# Side-chain swaps in a minibinder against a GAF domain-containing protein

The target is a GAF domain-containing protein from Comamonadaceae, and the sequence shown may be just one domain of it. Its binding site is mostly helical, with nonpolar side chains bordered by charged ones.

Target sequence: MFLDYDPDDLDVTISELLVATSDSADPDLPPAVPAVLKLLRNRLGMDVAFVSQIADGRRTIKAVDSAPDFAPLQEGTSDPVEETWCQRVVEGRLPERMENAAAYVASGKAPKPEFPIGTHLSTPVRLPEGTVYGTLCCFSRGIRADADIDRLRYTANLLASRLALRPEGSQPED

Starting minibinder, 78 residues: DDNDELIESILFLLEAIDYFYADDDPDIRDAARLVRLIVENGASEKEKRRVARRIRYYIKNGKNPKVARALLRILELL

The two are predicted to dock like this:
């Protein structure tokens, strides 16, 4: 059956949650992560929200929610951590809230991005035992002077607690 | 096992909705909490219909009808 869905609609995301428990969901993340990212992005007025994992010297994009007209990130993309803003935030070399990211690029503190970034929020997803899983991030093309870092931080803590409850899957042995 | 994972994801989403709207939409906060109680404790079909009617009122009259529709969709899964 074909439905005329608005891809930015949270109800569509809930329907996808049902499908994701049986199909293309990232098995390492809670199935609700796409819906939570959409809720977060819409609540903060941002263009992109995403979860990254930092492991073995690489940052991997694990989940992304994007505005319909702007999808610069792709799930599964992996980059060396030293090239990422995510790692710099974790290390304290960039602030969690950059109202105007262009200033940090101009000063050389942040690498130049391949797409427009105005306001950028990023916070570590820190597991209860202290290990950093990665980052929860969101950004807009334009400036969002009132972007609420506290909602991002709370969401990162919720995600961390849910990650800590999941059994770590073994790699398949073949 | 898949059912447990779905339930935990629903609870995660409901907690996020509660937090995101607690300060400026108490109707959404209250609805999210009612749906969470149903997820955690179960409910009769009569109780589910009562909560659904309340959520439909918020869809029609509330500040955040898209979020209220998402809550109704979640309730319909239960």
């Amino acid at each position: 059956m074909f439905l005329d869905y608005d891809p930015d609609d949270l109800d569509v995301t809930i329907s996808e949650l049902l499908v994701a428990t049986s199909d293309s969901a990232d098995p390492d993340l809670p199935p609700a992560v796409p819906a939570v990212l959409k809720l977060l992005r819409n609540r903060l007025g941002m263009d992109v929200a995403f979860v990254s994992q930092i492991a073995d010297g690489r940052r991997t994009i694990k989940a992304v929610d994007s505005a319909p007209d702007f999808a610069p990130l792709q799930e599964g993309t992996s980059d060396p951590v030293e090239e990422t803003w995510c790692q710099r935030v974790v290390e304290g070399r960039l602030p969690e809230r950059m109202e105007n990211a262009a200033a940090y690029v101009a000063s050389g503190k942040a690498p130049k991005p391949e797409f427009p970034i105005g306001t950028h929020l990023s916070t570590p997803v820190r597991l209860p035992e202290g290990t950093v899983y990665g980052t929860l991030c969101c950004f807009s093309r334009g400036i969002r002077a009132d972007a609420d870092i506290d909602r991002l931080r709370y969401t990162a803590n919720l995600l961390a607690s849910r990650l800590a409850l999941r059994p770590e899957g073994s790699q398949p042995e073949d | 096992d898949d059912n447990d994972e779905l339930i935990e994801s629903i609870l995660f989403l409901l907690e996020a909705i509660d937090y995101f709207y607690a300060d400026d939409d108490p109707d959404i906060r209250d609805a999210a909490r009612l749906v969470r109680l149903i997820v955690e404790n179960g409910a009769s079909e009569k109780e589910k219909r009562r909560v659904a009617r309340r959520i439909r009122y918020y869809i029609k009259n509330g500040k955040n009808p898209k979020v209220a529709r998402a809550l109704l969709r979640i309730l319909e899964l239960l």

In the starting design, binder helix 1 lay along target residues including Val36, Leu39 and Leu158, with salt bridges to Arg162 and Arg166. Binder helix 4 met the target's Leu10, Ile14 and Leu18.

Every structure and binding effect described here was predicted by computation, not measured. Each mutant was compared with the baseline, meaning the best design up to that point.

## L13S

The L13S swap was predicted to destabilize the complex and was dropped. Leu13, on binder helix 1, had rested against the target's Ala35. Serine is short and polar, so it probably left a nonpolar surface poorly covered. The mutant could not be placed reliably on the target, which left its new contacts unknown.

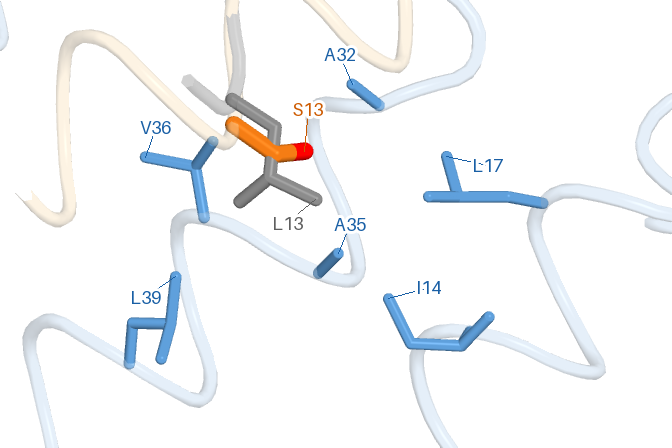
L13S near the target's Ala35, Val36 and Leu39, with the old side chain in gray, the new one in orange and target residues in blue. Throughout, dashed lines are the polar contacts of just the one model drawn; the description keeps to bonds found in a majority of the models.

## Y21M

Y21M underperformed in silico by a wide margin, and tyrosine stayed. Tyr21 of binder helix 1 had lain against the target's Arg43. An aromatic ring offers arginine a broad, flat face that flexible methionine lacks. Losing that face may explain the result, although the mutant's binding arrangement was too uncertain to confirm it.

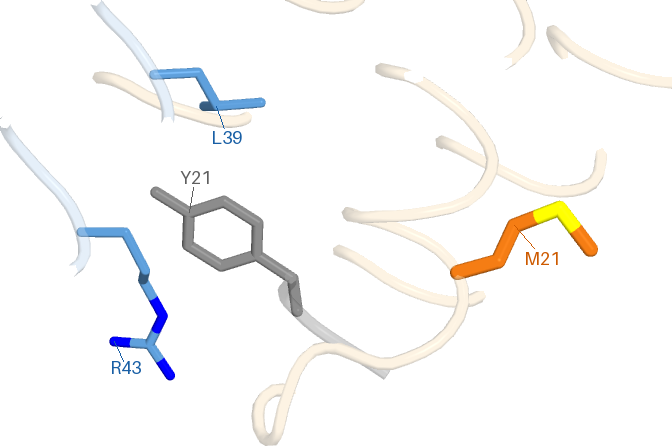
Y21M beside the target's Leu39 and Arg43, with the mutant laid onto the earlier design's pose.

## I74W

By the score, I74W was inferior to the baseline and was set aside. Ile74, on binder helix 4, had made a nonpolar contact with the target's Ile14. Tryptophan is also hydrophobic, but its rigid double ring may have been too bulky here. No dependable model of this complex emerged.

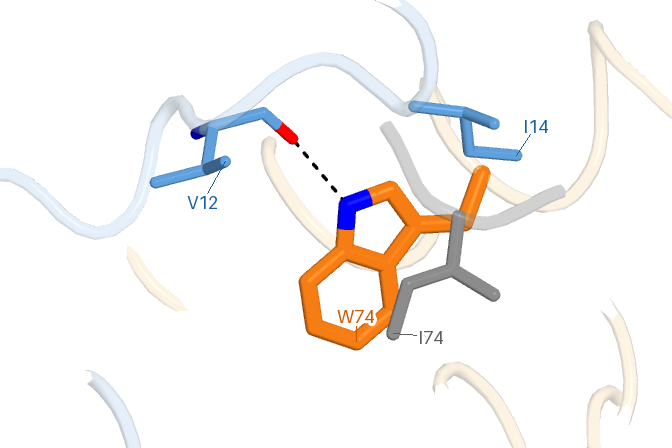
I74W with the target's Val12 and Ile14.

## K66E

K66E outperformed the starting design in silico and became the baseline. Lys66, on binder helix 4, had only grazed the target's Asp6, and the glutamate found no consistent partner. Elsewhere, binder Ser9 lost its contacts with the target's Pro31 and Ala32, including a hydrogen bond to the Ala32 backbone. These changes do not explain the gain, particularly as a negative charge near an aspartate would normally look unfavorable.

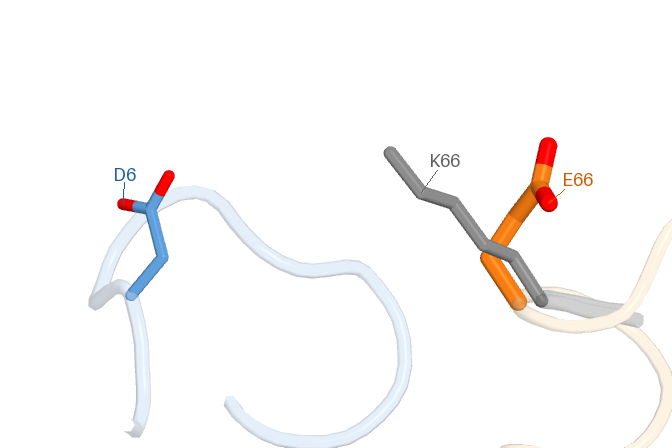
K66E near the target's Asp6.

## F12A

The F12A mutant was predicted to form a less stable complex and was not kept. From binder helix 1, Phe12 had reached the target's Pro30, Ala32, Val36, Leu158, Leu159 and Arg162. Alanine only brushed Ala32, Leu158 and Arg162, so its methyl group probably left this largely nonpolar pocket underfilled. Binder Arg73 also lost its hydrogen bond to target Ser15, and binder Ile74 its contact with target Ile14.

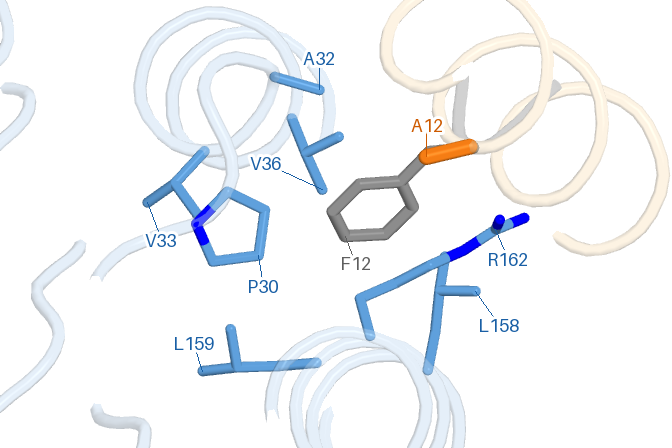
F12A among the target's Pro30, Ala32, Val36, Leu158, Leu159 and Arg162.

## Y21F

Y21F performed about as well as the baseline in silico, so Tyr21 remained. Phenylalanine lay against the target's Arg43 just as tyrosine had. Other contacts shifted without net effect, with binder Ser9 regaining target Ala32 and helix 4 losing contacts with target Ile14, Ser15 and Leu18. Read alongside Y21M, this suggests that the ring mattered and the hydroxyl was dispensable.

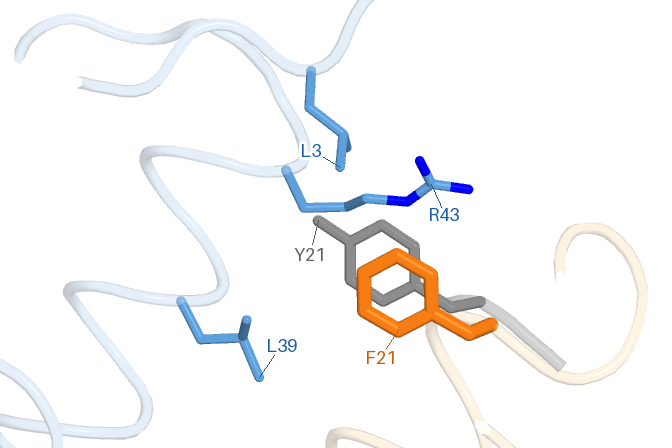
Y21F with the target's Leu3, Leu39 and Arg43.

## L77A

L77A was predicted to stabilize the complex greatly, and it joined K66E in the baseline. On binder helix 4, both the old leucine and the new alanine touched the target's Leu18.

The changes appeared along binder helix 1. Leu6 moved from target Leu18 to Leu17, Ser9 recovered its contact with target Pro31 and its hydrogen bond to the Ala32 backbone, and Phe12 lost touch with Ala32. The smaller side chain may have let the binder settle more comfortably, though the contacts alone do not account for so large a gain.

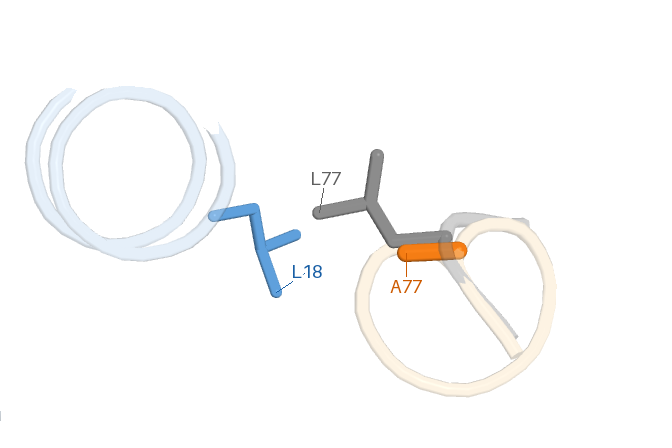
L77A beside the target's Leu18.

## L11K

The score barely distinguished L11K from the baseline, which stayed as it was. Leucine and lysine at this helix 1 position each made only glancing contact with the target's Arg162, probably too little for the added positive charge to matter. Binder Arg73 lost a contact with target Ile14 at no evident cost.

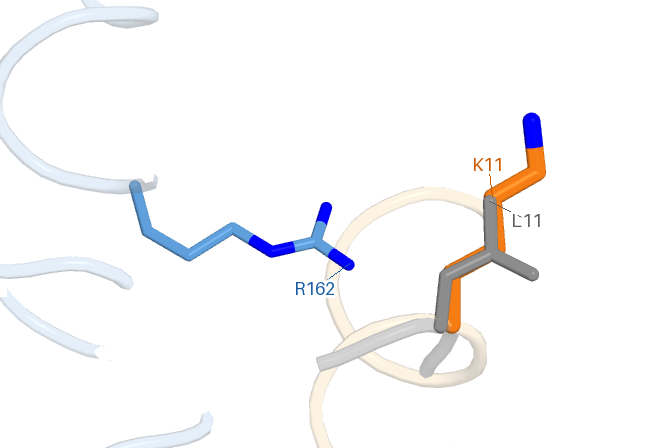
L11K near the target's Arg162.

## F20L

F20L was far superior by the score and was carried forward with K66E and L77A. Phe20, on binder helix 1, had nestled against the target's Leu39, Leu40, Arg43 and Arg151, while its backbone hydrogen-bonded to both arginines. Leucine preserved all of this.

Farther along the helix, binder Leu6 returned from target Leu17 to Leu18, and binder Phe12 regained target Ala32. Binder Ser9 exchanged Pro31 and the Ala32 hydrogen bond for a contact with Leu17. Since the partners at position 20 were unchanged, a plausible inference is that the smaller, branched side chain fitted among them with less strain than the ring.

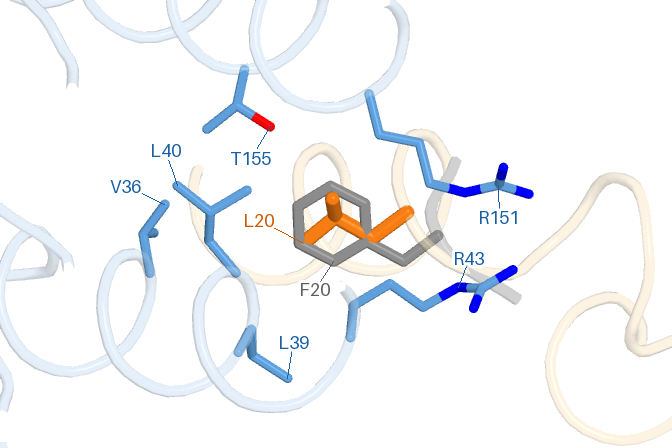
F20L among the target's Leu39, Leu40, Arg43 and Arg151.

## V67M

V67M underperformed in silico and was discarded. Val67, on binder helix 4, had been at the edge of contact with the target's Leu10 and Leu39, and methionine engaged both more fully. Extra nonpolar contact often helps, so the contacts do not explain this loss. Crowding, or the cost of immobilizing a flexible side chain, may have outweighed the benefit.

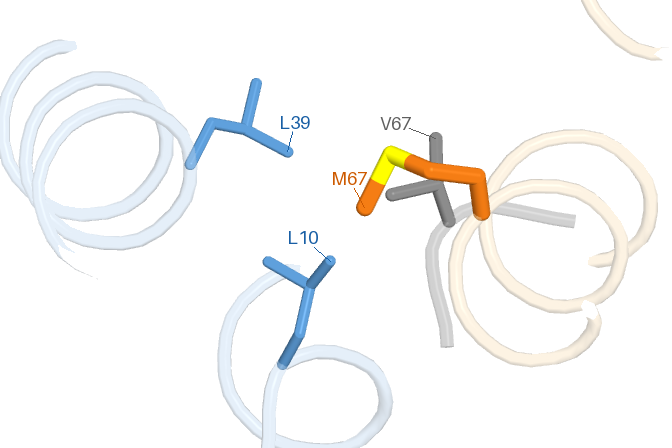
V67M with the target's Leu10 and Leu39.

## S9V

Predicted stability was essentially unchanged by S9V, and the baseline kept serine. On binder helix 1, Ser9 had touched the target's Leu17, while valine reached Thr21 and Pro31 as well. Binder Leu13, however, lost its contact with target Ala35. The gains and the loss may have canceled.

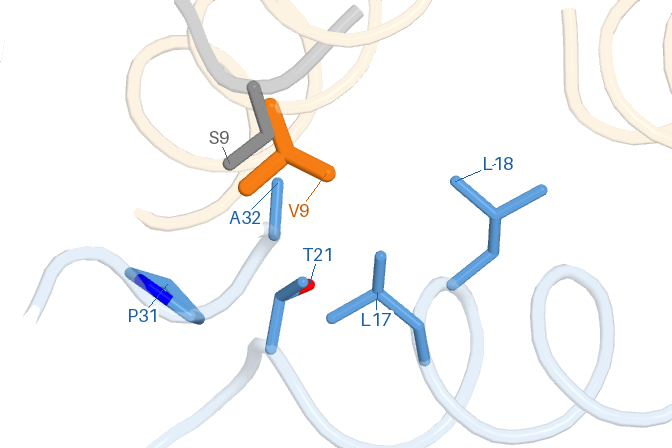
S9V near the target's Leu17, Thr21 and Pro31.

## F12L

F12L came out about level with the baseline by the score and was not adopted. Leucine kept the phenylalanine's contacts with the target's Pro30, Ala32, Leu158 and Arg162, but no longer reached Val36 or Leu159. Unlike alanine, it apparently supplied enough nonpolar bulk, which suggests that this pocket did not require an aromatic ring.

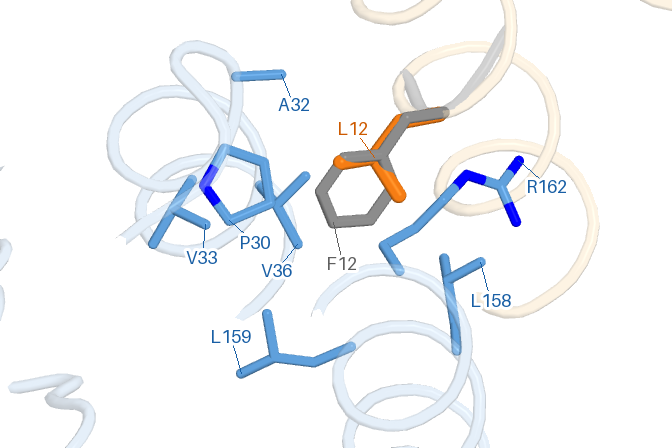
F12L among the target's Pro30, Ala32, Val36, Leu158, Leu159 and Arg162.

## R73I

The R73I swap was predicted neither to stabilize nor to destabilize the complex appreciably, so arginine stayed. In this baseline, Arg73 of binder helix 4 lay against the target's Asp11 and formed a salt bridge with it. Isoleucine kept the contact but could not pair charges. The bridge may have been worth little, as is common where water competes for the charged groups.

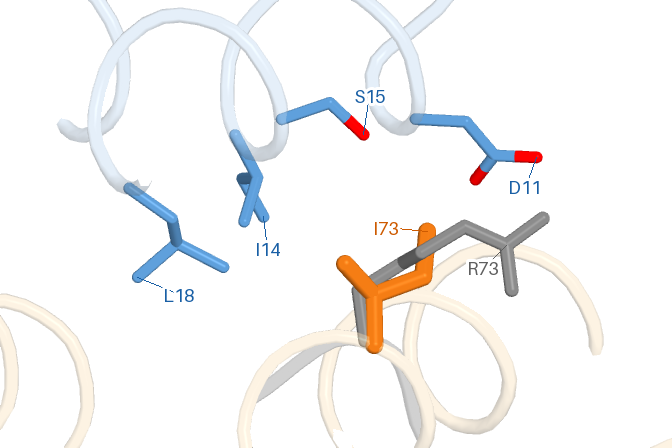
R73I with the target's Asp11, Ile14, Ser15 and Leu18.

## L11Q

In silico, L11Q roughly matched the baseline and was not taken further. Glutamine skimmed the target's Arg162, as leucine had. With nonpolar, charged and neutral polar side chains all faring alike, binder position 11 appeared to be peripheral to the interface.

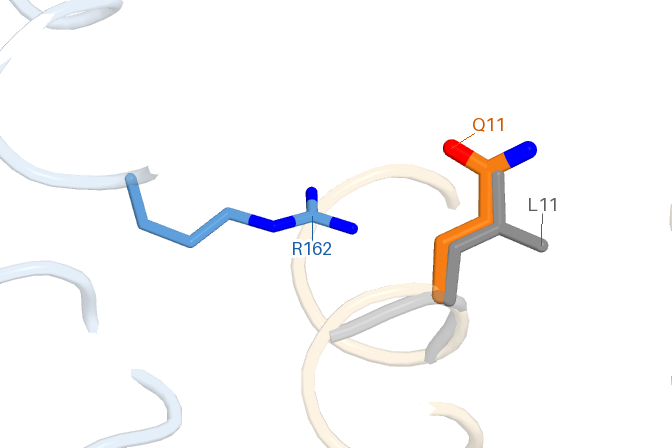
L11Q near the target's Arg162.

## Y19F

Y19F made no clear difference to the score, leaving tyrosine in place. Either ring at this position on binder helix 1 rested against the target's Tyr154 and Leu158. The hydroxyl therefore seemed to add little, although this swap did not test whether the ring itself was needed.

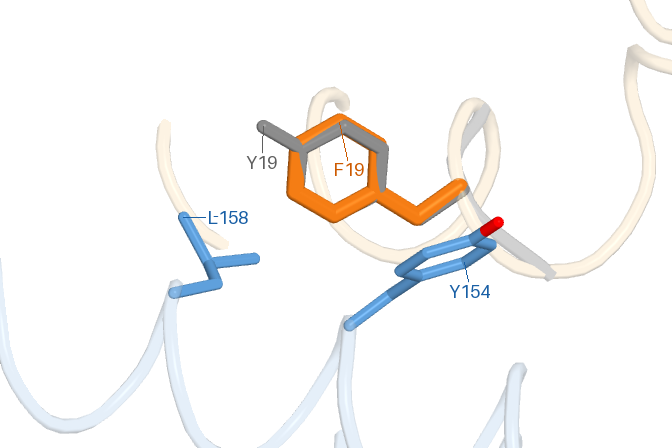
Y19F beside the target's Tyr154 and Leu158.

## R73L

The R73L mutant was predicted to bind about as well as the baseline, which again kept Arg73. Leucine gave up the salt bridge to the target's Asp11, stayed in contact with that residue and also reached Ile14. Together with R73I, this suggested that binder position 73 did not need a positive charge.

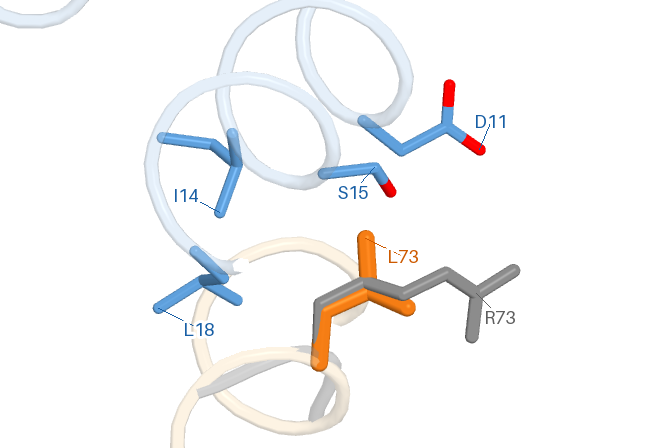
R73L with the target's Asp11, Ile14, Ser15 and Leu18.

## F12W

F12W was inferior by the score, and phenylalanine was retained. Tryptophan kept most of the old contacts and added the target's Val33, but lost Leu158. Binder Arg73 also sat less closely against target Asp11. Taken with the alanine and leucine mutants, this pointed to a size window at position 12, with tryptophan probably too large to sit well.

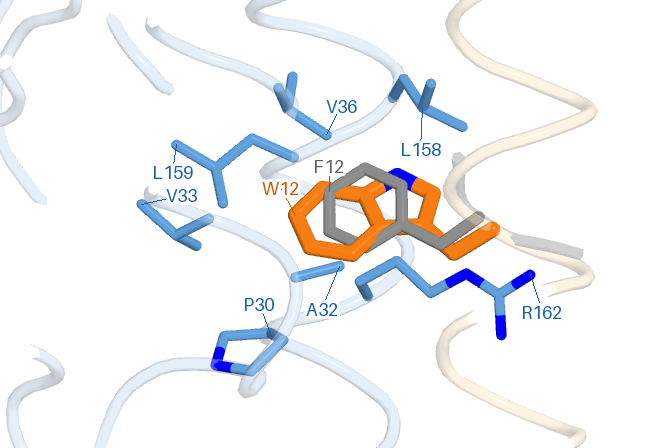
F12W among the target's Pro30, Val33, Val36, Leu158, Leu159 and Arg162.

## The resulting design

The best design overall was F20L+K66E+L77A. It far outperformed the starting design in silico, and its interface was predicted with confidence.

Final sequence: DDNDELIESILFLLEAIDYLYADDDPDIRDAARLVRLIVENGASEKEKRRVARRIRYYIKNGKNPEVARALLRILEAL

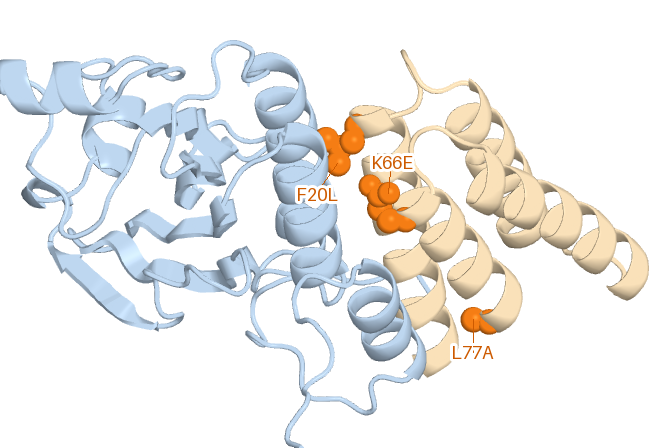
The whole final complex, with the target in pale blue, the binder in pale orange and the side chains that differ from the start as orange spheres.

## What this target wants from a binder

The predictions favored a nonpolar face on binder helix 1, with side chains sized to their surroundings. Position 12 suited phenylalanine or leucine in the pocket around the target's Pro30, Ala32 and Leu158. Position 13 favored leucine over serine beside target Ala35. Position 20 strongly favored leucine over phenylalanine among target Leu39, Leu40, Arg43 and Arg151, and position 21 called for an aromatic ring against Arg43.

On binder helix 4, the predictions favored modest bulk: valine at 67, isoleucine at 74 and especially alanine at 77, next to target Leu18. Glutamate was preferred to lysine at 66, for reasons the contacts left unclear.

The final model also had salt bridges from binder Glu8 and Glu15 to target Arg162, from binder Asp23 to target Arg151, and from binder Asp24 to target Arg43 and Arg151, although no swap tested them. Binder positions 9, 11, 19 and 73 tolerated the alternatives tried.

The changes to avoid, according to the predictions, were alanine or tryptophan at binder position 12, serine at 13, methionine at 21 or 67, and tryptophan at 74. Fit appeared to matter more than added contact, since both of the largest predicted gains came from making a side chain smaller while keeping its target partners.